# Changing a minibinder against replication initiator protein A

A phenylalanine on a target helix offered a greasy foothold in a site with plenty of charged residues. The target was replication initiator protein A from Faecalimonas umbilicata, possibly just one domain of it, and the binder was a 70-residue miniprotein.

Target sequence: MKGHGKEHSYKEEGIELPQELIFAEVFKILSGDAKLLYCCMRAVQQQKKCLDEDGMEYIEYPVQRIMKEFRCSERTAIRILEELDSKNGIGLIEKKRQGRGLPNRIYLKELKEVQKQLESRQ

Starting binder: QKRDWSIFIYLGKKPDKEEVIRQLKRNALPSLNEESLEEFIEFINSIERKVIKEILKVFAKVAKELLEEQ

Folding the sequences together gives this model.
Amino acid sequence: MKGHGKEHSYKEEGIELPQELIFAEVFKILSGDAKLLYCCMRAVQQQKKCLDEDGMEYIEYPVQRIMKEFRCSERTAIRILEELDSKNGIGLIEKKRQGRGLPNRIYLKELKEVQKQLESRQ
Amino acid sequence: QKRDWSIFIYLGKKPDKEEVIRQLKRNALPSLNEESLEEFIEFINSIERKVIKEILKVFAKVAKELLEEQ
């Protein structure tokens, strides 16, 4: 029976820690918790494909989920998010407000693209 | 030399030593040296969540043992 594919072998949705996030100099300013959150978000994106009106992938990752998974306060969860976002941090995620009581959409950026952008500013 | 320390963890589960050895030999061993191990340990030390930190410490301990076997 099928089911031997790597993309679908992780029922618990294992979390990949890419080497660039750990070793690239431009990412050394991120806390370990911020790096882990980004990796958790990538894992969610691989499980559930949500597309916006322009066909761009996004996820929903509410602050309460972060609080539960990291066993931290809301303020701590927001601090970790701020390390990643484009307004306050390194720009590995972009949050877009939907309004109408809908949850925010989170758009993940590729590590290599952000790495290239950060290295080019030097 | 290209580093390849991509590893997989599962939140809420501590991996057994044999799984850790398999992952490190498959993914990290070509890039494993004193410098990459030190950088991995620095990453672990920056993690505030104890459970996740403890999972990754298992990887660091096994990586150190593999390096010493060289």
């Amino acid at each position: 029976m099928k089911g031997h594919g790597k993309e679908h072998s992780y029922k618990e949705e294992g979390i990949e820690l890419p080497q660039e996030l750990i070793f690239a100099e431009v990412f050394k300013i991120l806390s370990g918790d911020a790096k882990l959150l980004y990796c958790c978000m990538r894992a969610v994106q691989q499980q559930k494909k949500c597309l916006d009106e322009d066909g761009m992938e996004y996820i929903e990752y509410p602050v309460q989920r972060i609080m539960k998974e990291f066993r931290c306060s809301e303020r701590t969860a927001i601090r970790i998010l701020e390390e990643l976002d484009s307004k306050n941090g390194i720009g590995l995620i972009e949050k877009k407000r939907q309004g109408r009581g809908l949850p925010n959409r989170i758009y993940l950026k590729e590590l290599k693209e952000v790495q290239k952008q950060l290295e080019s500013r030097q | 030399q290209k580093r390849d320390w991509s590893i997989f963890i599962y939140l809420g589960k501590k991996p057994d030593k044999e799984e850790v050895i398999r992952q490190l030999k498959r993914n990290a061993l070509p890039s494993l040296n004193e410098e990459s191990l030190e950088e991995f340990i620095e990453f672990i030390n920056s993690i505030e969540r104890k459970v996740i930190k403890e999972i990754l410490k298992v990887f660091a301990k096994v990586a150190k043992e593999l390096l010493e076997e060289q």

All structures and outcomes here were computed, and none was checked by experiment.

At the start, the binder's first strand paired with the target's strand at I15 and L17. Its second helix lay across the target's I22, G32 and that phenylalanine, F23, while the following loop and third helix reached L36 and F70. Each step changed the binder and was compared with the parent, meaning the best design so far.

## Step 1: F8Q

The binder's F8 rested against the target's E16. With glutamine there, the design ranked about level with the parent, which was kept.

Q8 only grazed the target's E13, I15 and E16, while the binder's W5 and R49 picked up contacts. Strand pairing uses the backbone, which may be why the ring was dispensable.

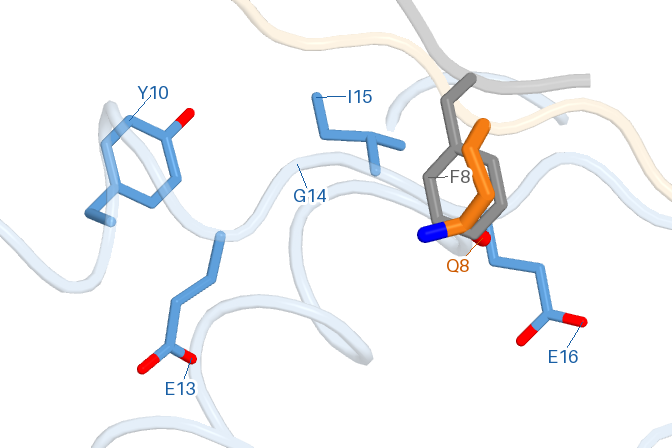
F8Q near the target's E13, I15 and E16, with the old side chain gray, the new one orange and target residues blue. Only one of the repeated predictions is pictured each time, with dashes for its possible hydrogen bonds; the description keeps to bonds found in a majority of the models.

## Step 2: K2N/D4N/F8I

The binder's K2 had no lasting contact, D4 brushed the target's Q19, and F8 lay against E16. Predicted affinity was essentially unchanged, and the parent stayed.

N2 skimmed the target's Q19, N4 hydrogen-bonded to it through the backbone, and I8 met G14 and E16. Position 8 again looked tolerant.

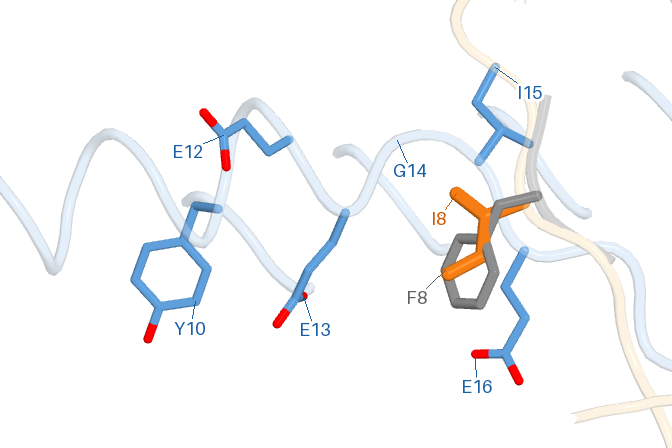
F8I beside the target's G14, I15 and E16.

## Step 3: R3F/S6V/F8V/L56A

The binder's R3 made a backbone hydrogen bond to the target's Q19, S6 lightly touched E16 through Q19, F8 met E16, and L56 sat against L17. The variant ranked lower and was dropped.

F3 leaned on the target's Q19 without that bond, V6 met E16 and V8 met G14. A56 no longer reached L17, and the binder's R49 ended up near the like-charged target R79. Uncovering a hydrophobic residue was a plausible cost, though L56A was not tested alone.

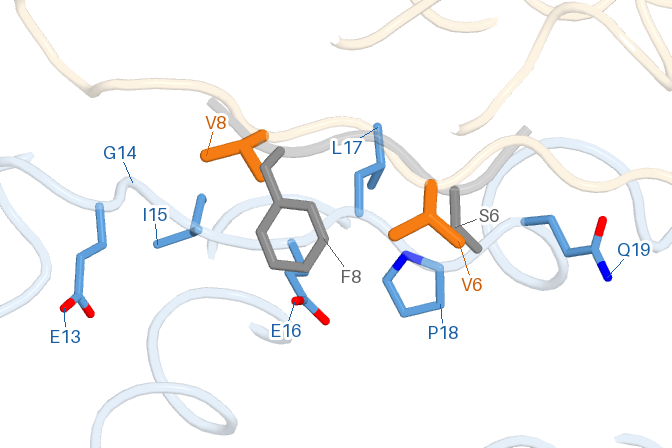
F8V and S6V along the target's strand, including G14, E16 and L17.

## Step 4: S36I/E39F/F40L/F43H

In the binder's second helix, S36 and E39 touched the target's F23, and E39 formed a salt bridge with K28. F40 met the target's I22, while F43 sat among L17, I22, G32 and K35. Predicted binding was far weaker, so the parent stood.

No reliable bound arrangement emerged. Removing a salt bridge while reshaping the hydrophobic face probably asked too much, but the blame could not be divided.

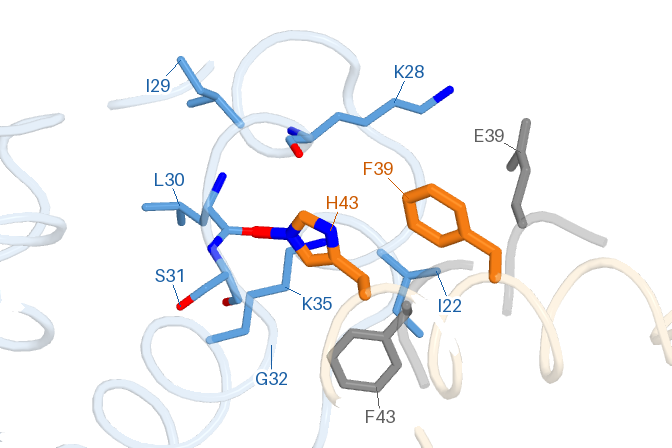
F43H and E39F near the target's I22, K28, G32 and K35.

## Step 5: I7V/Y10N/F43Y

The binder's I7 met the target's L17 with both backbone and side chain, Y10 covered E13 and G14, and F43 touched L17, I22, G32 and K35. Together these changes were expected to hurt and were not kept.

V7 preserved only the backbone bond, and N10 lost touch with the target. Y43 retained the target's I22 and K35 but not L17 or G32, and the binder's I47 left L36. New contacts from the binder's F8 and R26 apparently could not offset the thinner packing.

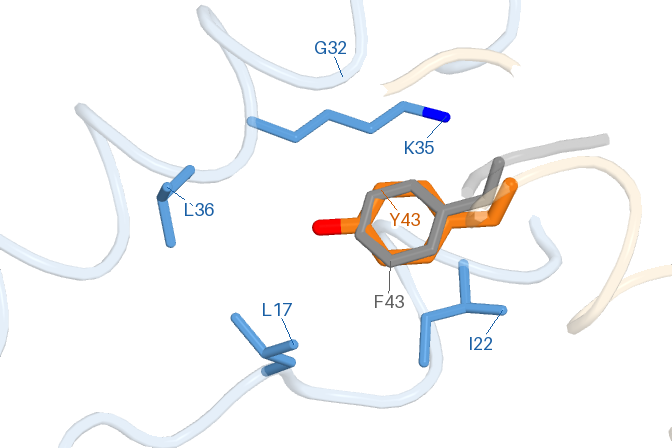
F43Y among the target's L17, I22, G32 and K35.

## Step 6: K13M/R26Q/S46Q

The binder's K13 grazed the target's E12, R26 had no regular partner, and S46 hydrogen-bonded to the backbone of G32. Predicted affinity fell, leaving the parent in place.

Q46 kept the bond, and neither M13 nor Q26 engaged the target, so the contacts explained little. Losing positive charge near the target's acidic loop was one possibility.

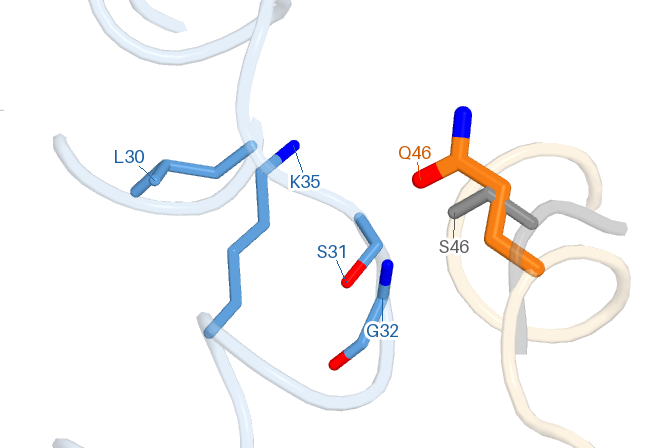
S46Q next to the target's S31, G32 and K35.

## Step 7: F43I

This change stood alone, replacing the binder ring nestled among the target's L17, I22, G32 and K35. The design ranked far lower and was discarded.

The binder could no longer be placed with confidence. Since isoleucine is also hydrophobic, shape likely mattered: a flat ring can lie against a glycine and reach the surrounding side chains in a way a shorter, branched residue cannot.

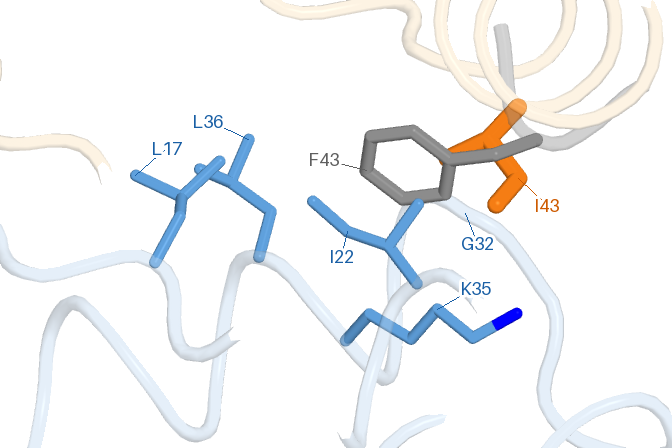
F43I with the target's L17, I22, G32 and K35.

## Step 8: L32F

The binder's L32 sat in a loop without lasting target contact. Phenylalanine gave stronger predicted binding, and this design became the parent.

F32 reached the target's F23, joining the binder's W5, S36 and E39 around it. The larger aromatic side chain probably covered surface that leucine had left open.

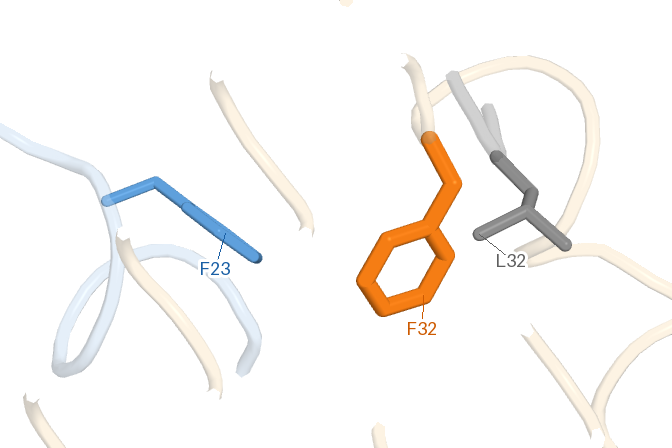
L32F beside the target's F23.

## Step 9: L11P/K13R/I52F

The binder's L11 touched the target's Y10 and I15, K13 had no steady partner, and I52 met L36. The combination ranked higher and was carried forward.

F52 spanned the target's L36, C40 and F70, while P11 kept I15 and R13 brushed K11. The binder's S46 and R49 added backbone bonds to the target's G32 and D33, respectively, and R49 also met C72. Better filling of the hydrophobic patch by F52 was an appealing explanation, though it was not isolated.

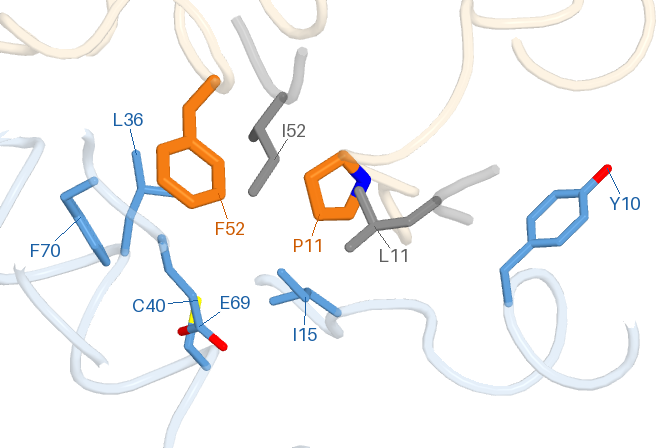
I52F and L11P with the target's I15, L36, C40 and F70.

## Step 10: W5Q/R13Y/F43Q

The binder's W5 lay against the target's Q19 and F23 and shared a backbone bond with Q19. R13 skimmed the target's K11, and F43 occupied its site by L17, I22, G32 and K35. Predicted affinity dropped sharply, and the parent was retained.

The model found no dependable pose. Trading interface rings for polar glutamines likely removed important packing, and step 7 suggested that losing F43 could have been enough.

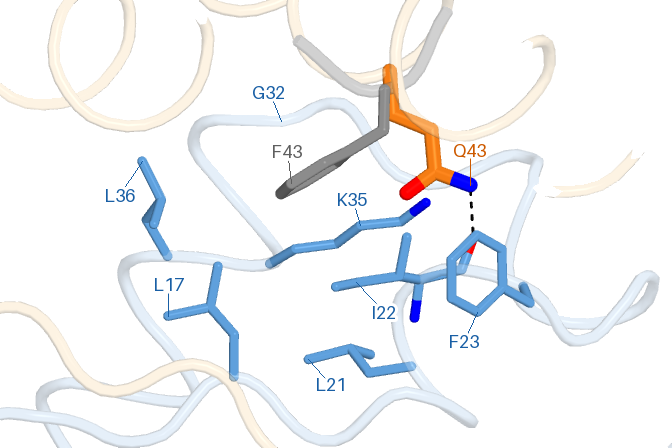
F43Q near the target's L17, I22, G32 and K35.

## Step 11: N33D/I47V/V51R/E54Y

The binder's N33 and E54 made no regular target contact, I47 rested on the target's G32 and L36, and V51 grazed E69. This set was expected to help, and it became the parent.

V47 kept the same partners, and the other new side chains had none. Elsewhere, the binder's G12 gained a backbone bond with the target's K11, and R49 bonded to the backbone of F70 while leaving C72. The binder's E48 also stopped crowding the like-charged target D33. The benefit seemed indirect and could not be credited to one change.

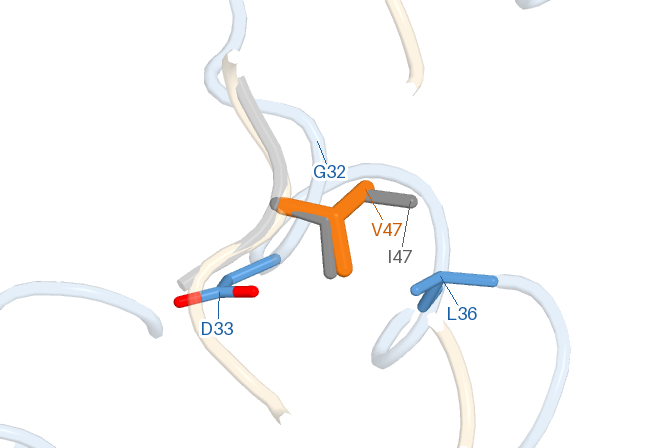
I47V by the target's G32, D33 and L36.

## Step 12: F8I/N27K/L29I/S36D

The binder's F8 touched the target's E16 and S36 touched F23, while N27 and L29 in the first helix had no steady target partners. The result ranked well below the parent and was set aside.

No trustworthy complex was predicted. F8I had been tolerated in step 2, so suspicion fell on placing a charge against the target's F23, or on disturbing the binder's first helix.

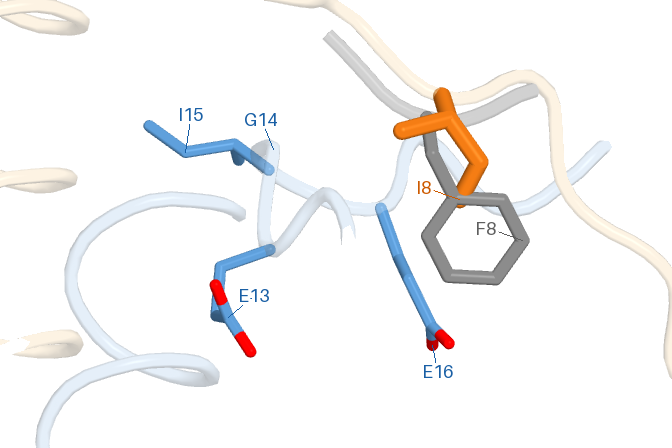
F8I alongside the target's G14, I15 and E16.

## Step 13: R13K/E48K/F52I/Y54E

The binder's R13 brushed the target's K11 and E12, E48 made a backbone bond to D33, F52 touched I15, L36, C40 and F70, and Y54 had no partner. Predicted binding weakened, so the parent remained.

K48 kept its backbone bond, but I52 reached only the target's L36, and K13 and E54 made no steady contact. The binder's G12 and S46 lost their backbone-to-backbone bonds, and R49 shifted toward the target's E69. This fitted step 9 in favoring a ring at 52, again without isolating it.

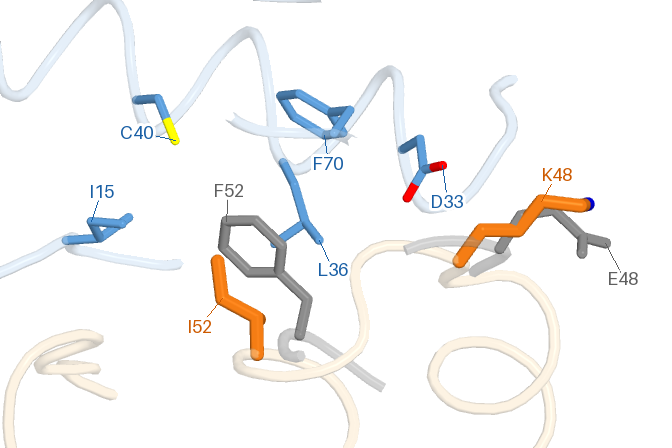
F52I and E48K with the target's I15, D33, L36, C40 and F70.

## Step 14: S6L/P11E/S36G/F43A

The binder's S6 hydrogen-bonded to the target's E16, P11 met K11, S36 met F23, and F43 lay among L17, I22, G32 and K35. These changes were expected to hurt badly and were rejected.

The binder had no convincing placement. Alanine presumably left the ring's site empty, and glycine may also have loosened the second helix.

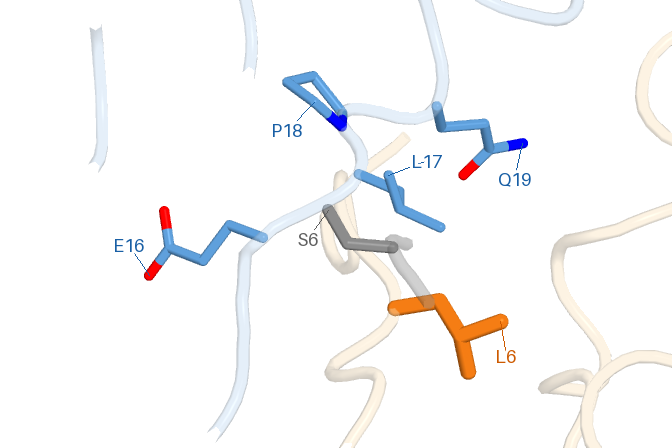
S6L near the target's E16, L17, P18 and Q19.

## Step 15: D4E/E39R/F40M/E48R

The binder's D4 paired with the target's K112 while sitting near the like-charged E20. E39 touched the target's F23 and paired with K28, F40 covered I22 and F23, and E48 bonded to D33 through the backbone. Predicted affinity was lower, and the parent held.

E4 and R48 preserved the earlier interactions, and R39 stayed against the target's F23 but swapped K28 for E25. M40 only skimmed the target's I22 and F23, the binder's F32 lost F23, and G12 lost its backbone bond. Poorer aromatic coverage was a likely contributor.

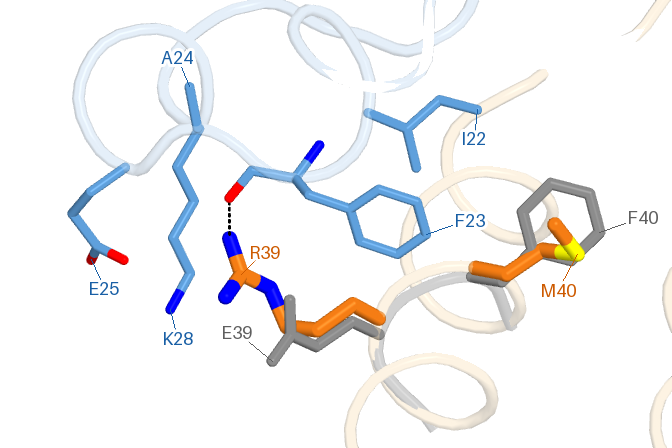
E39R and F40M near the target's I22, F23, E25 and K28.

## Step 16: D4E/P11A/F40Y

The binder's D4 sat by the target's K112 and E20, P11 touched K11, and F40 lay against I22 and F23. The design ranked much lower and was not adopted.

E4 kept the salt bridge and Y40 kept both partners, while A11 merely grazed the target's I15. The binder's G12 lost its bond to the target's K11, and E48 again approached the like-charged D33. A looser loop or a poorly accommodated hydroxyl might have contributed, but the contacts did not account for so large a drop.

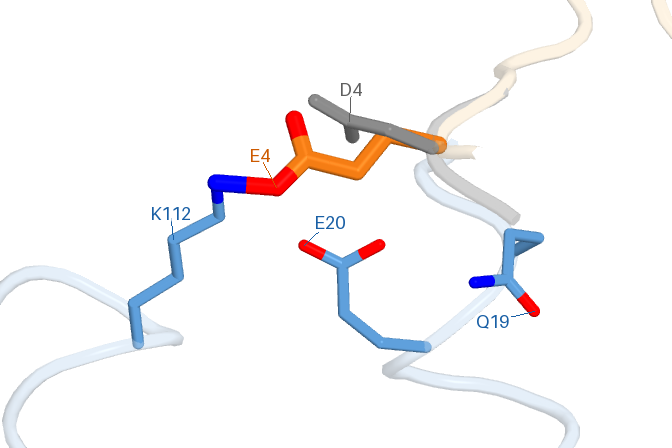
D4E with the target's Q19, E20 and K112.

## What the predictions favor

The best design came from step 11 and carried L11P/K13R/L32F/N33D/I47V/V51R/I52F/E54Y. It ranked far higher than the start, with a confidently predicted interface.

Final binder: QKRDWSIFIYPGRKPDKEEVIRQLKRNALPSFDEESLEEFIEFINSVERKRFKYILKVFAKVAKELLEEQ

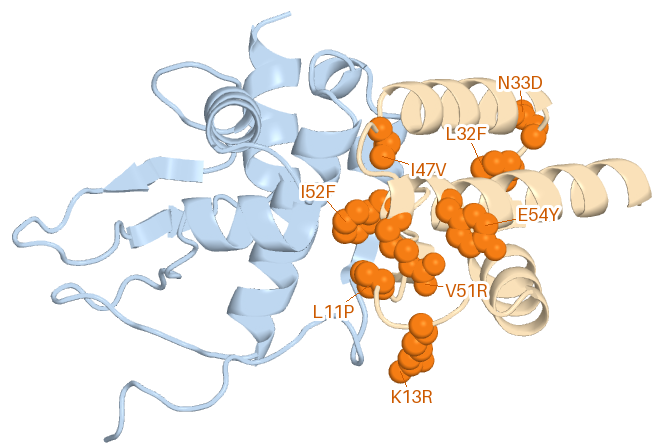
The final complex, with the target pale blue, the binder pale orange and side chains that differ from the start as orange spheres.

The predictions favored a paired strand backed by aromatic packing. The binder's W5, I7, I9 and G12 made backbone bonds with the target's Q19, L17, I15 and K11, respectively, while position 8 accepted either glutamine or isoleucine.

Phenylalanine had the clearest support at binder position 43, against the target's L17, I22, G32 and K35, and at 32, against F23. Evidence from combined changes also favored it at 40, over the target's I22 and F23, and at 52, over L36, C40 and F70. Around these rings, the best design kept acidic side chains at 4 and 39 for the target's K112 and K28, serine at 46 for G32, and arginine at 49 for D33 and F70.

Above all, the predictions argued against replacing the binder's F43, since every variant that did so ranked lower. More tentatively, they discouraged shrinking the hydrophobic residues at 7, 52 or 56, replacing F40 or P11, and putting a charge at 36 against the target's F23.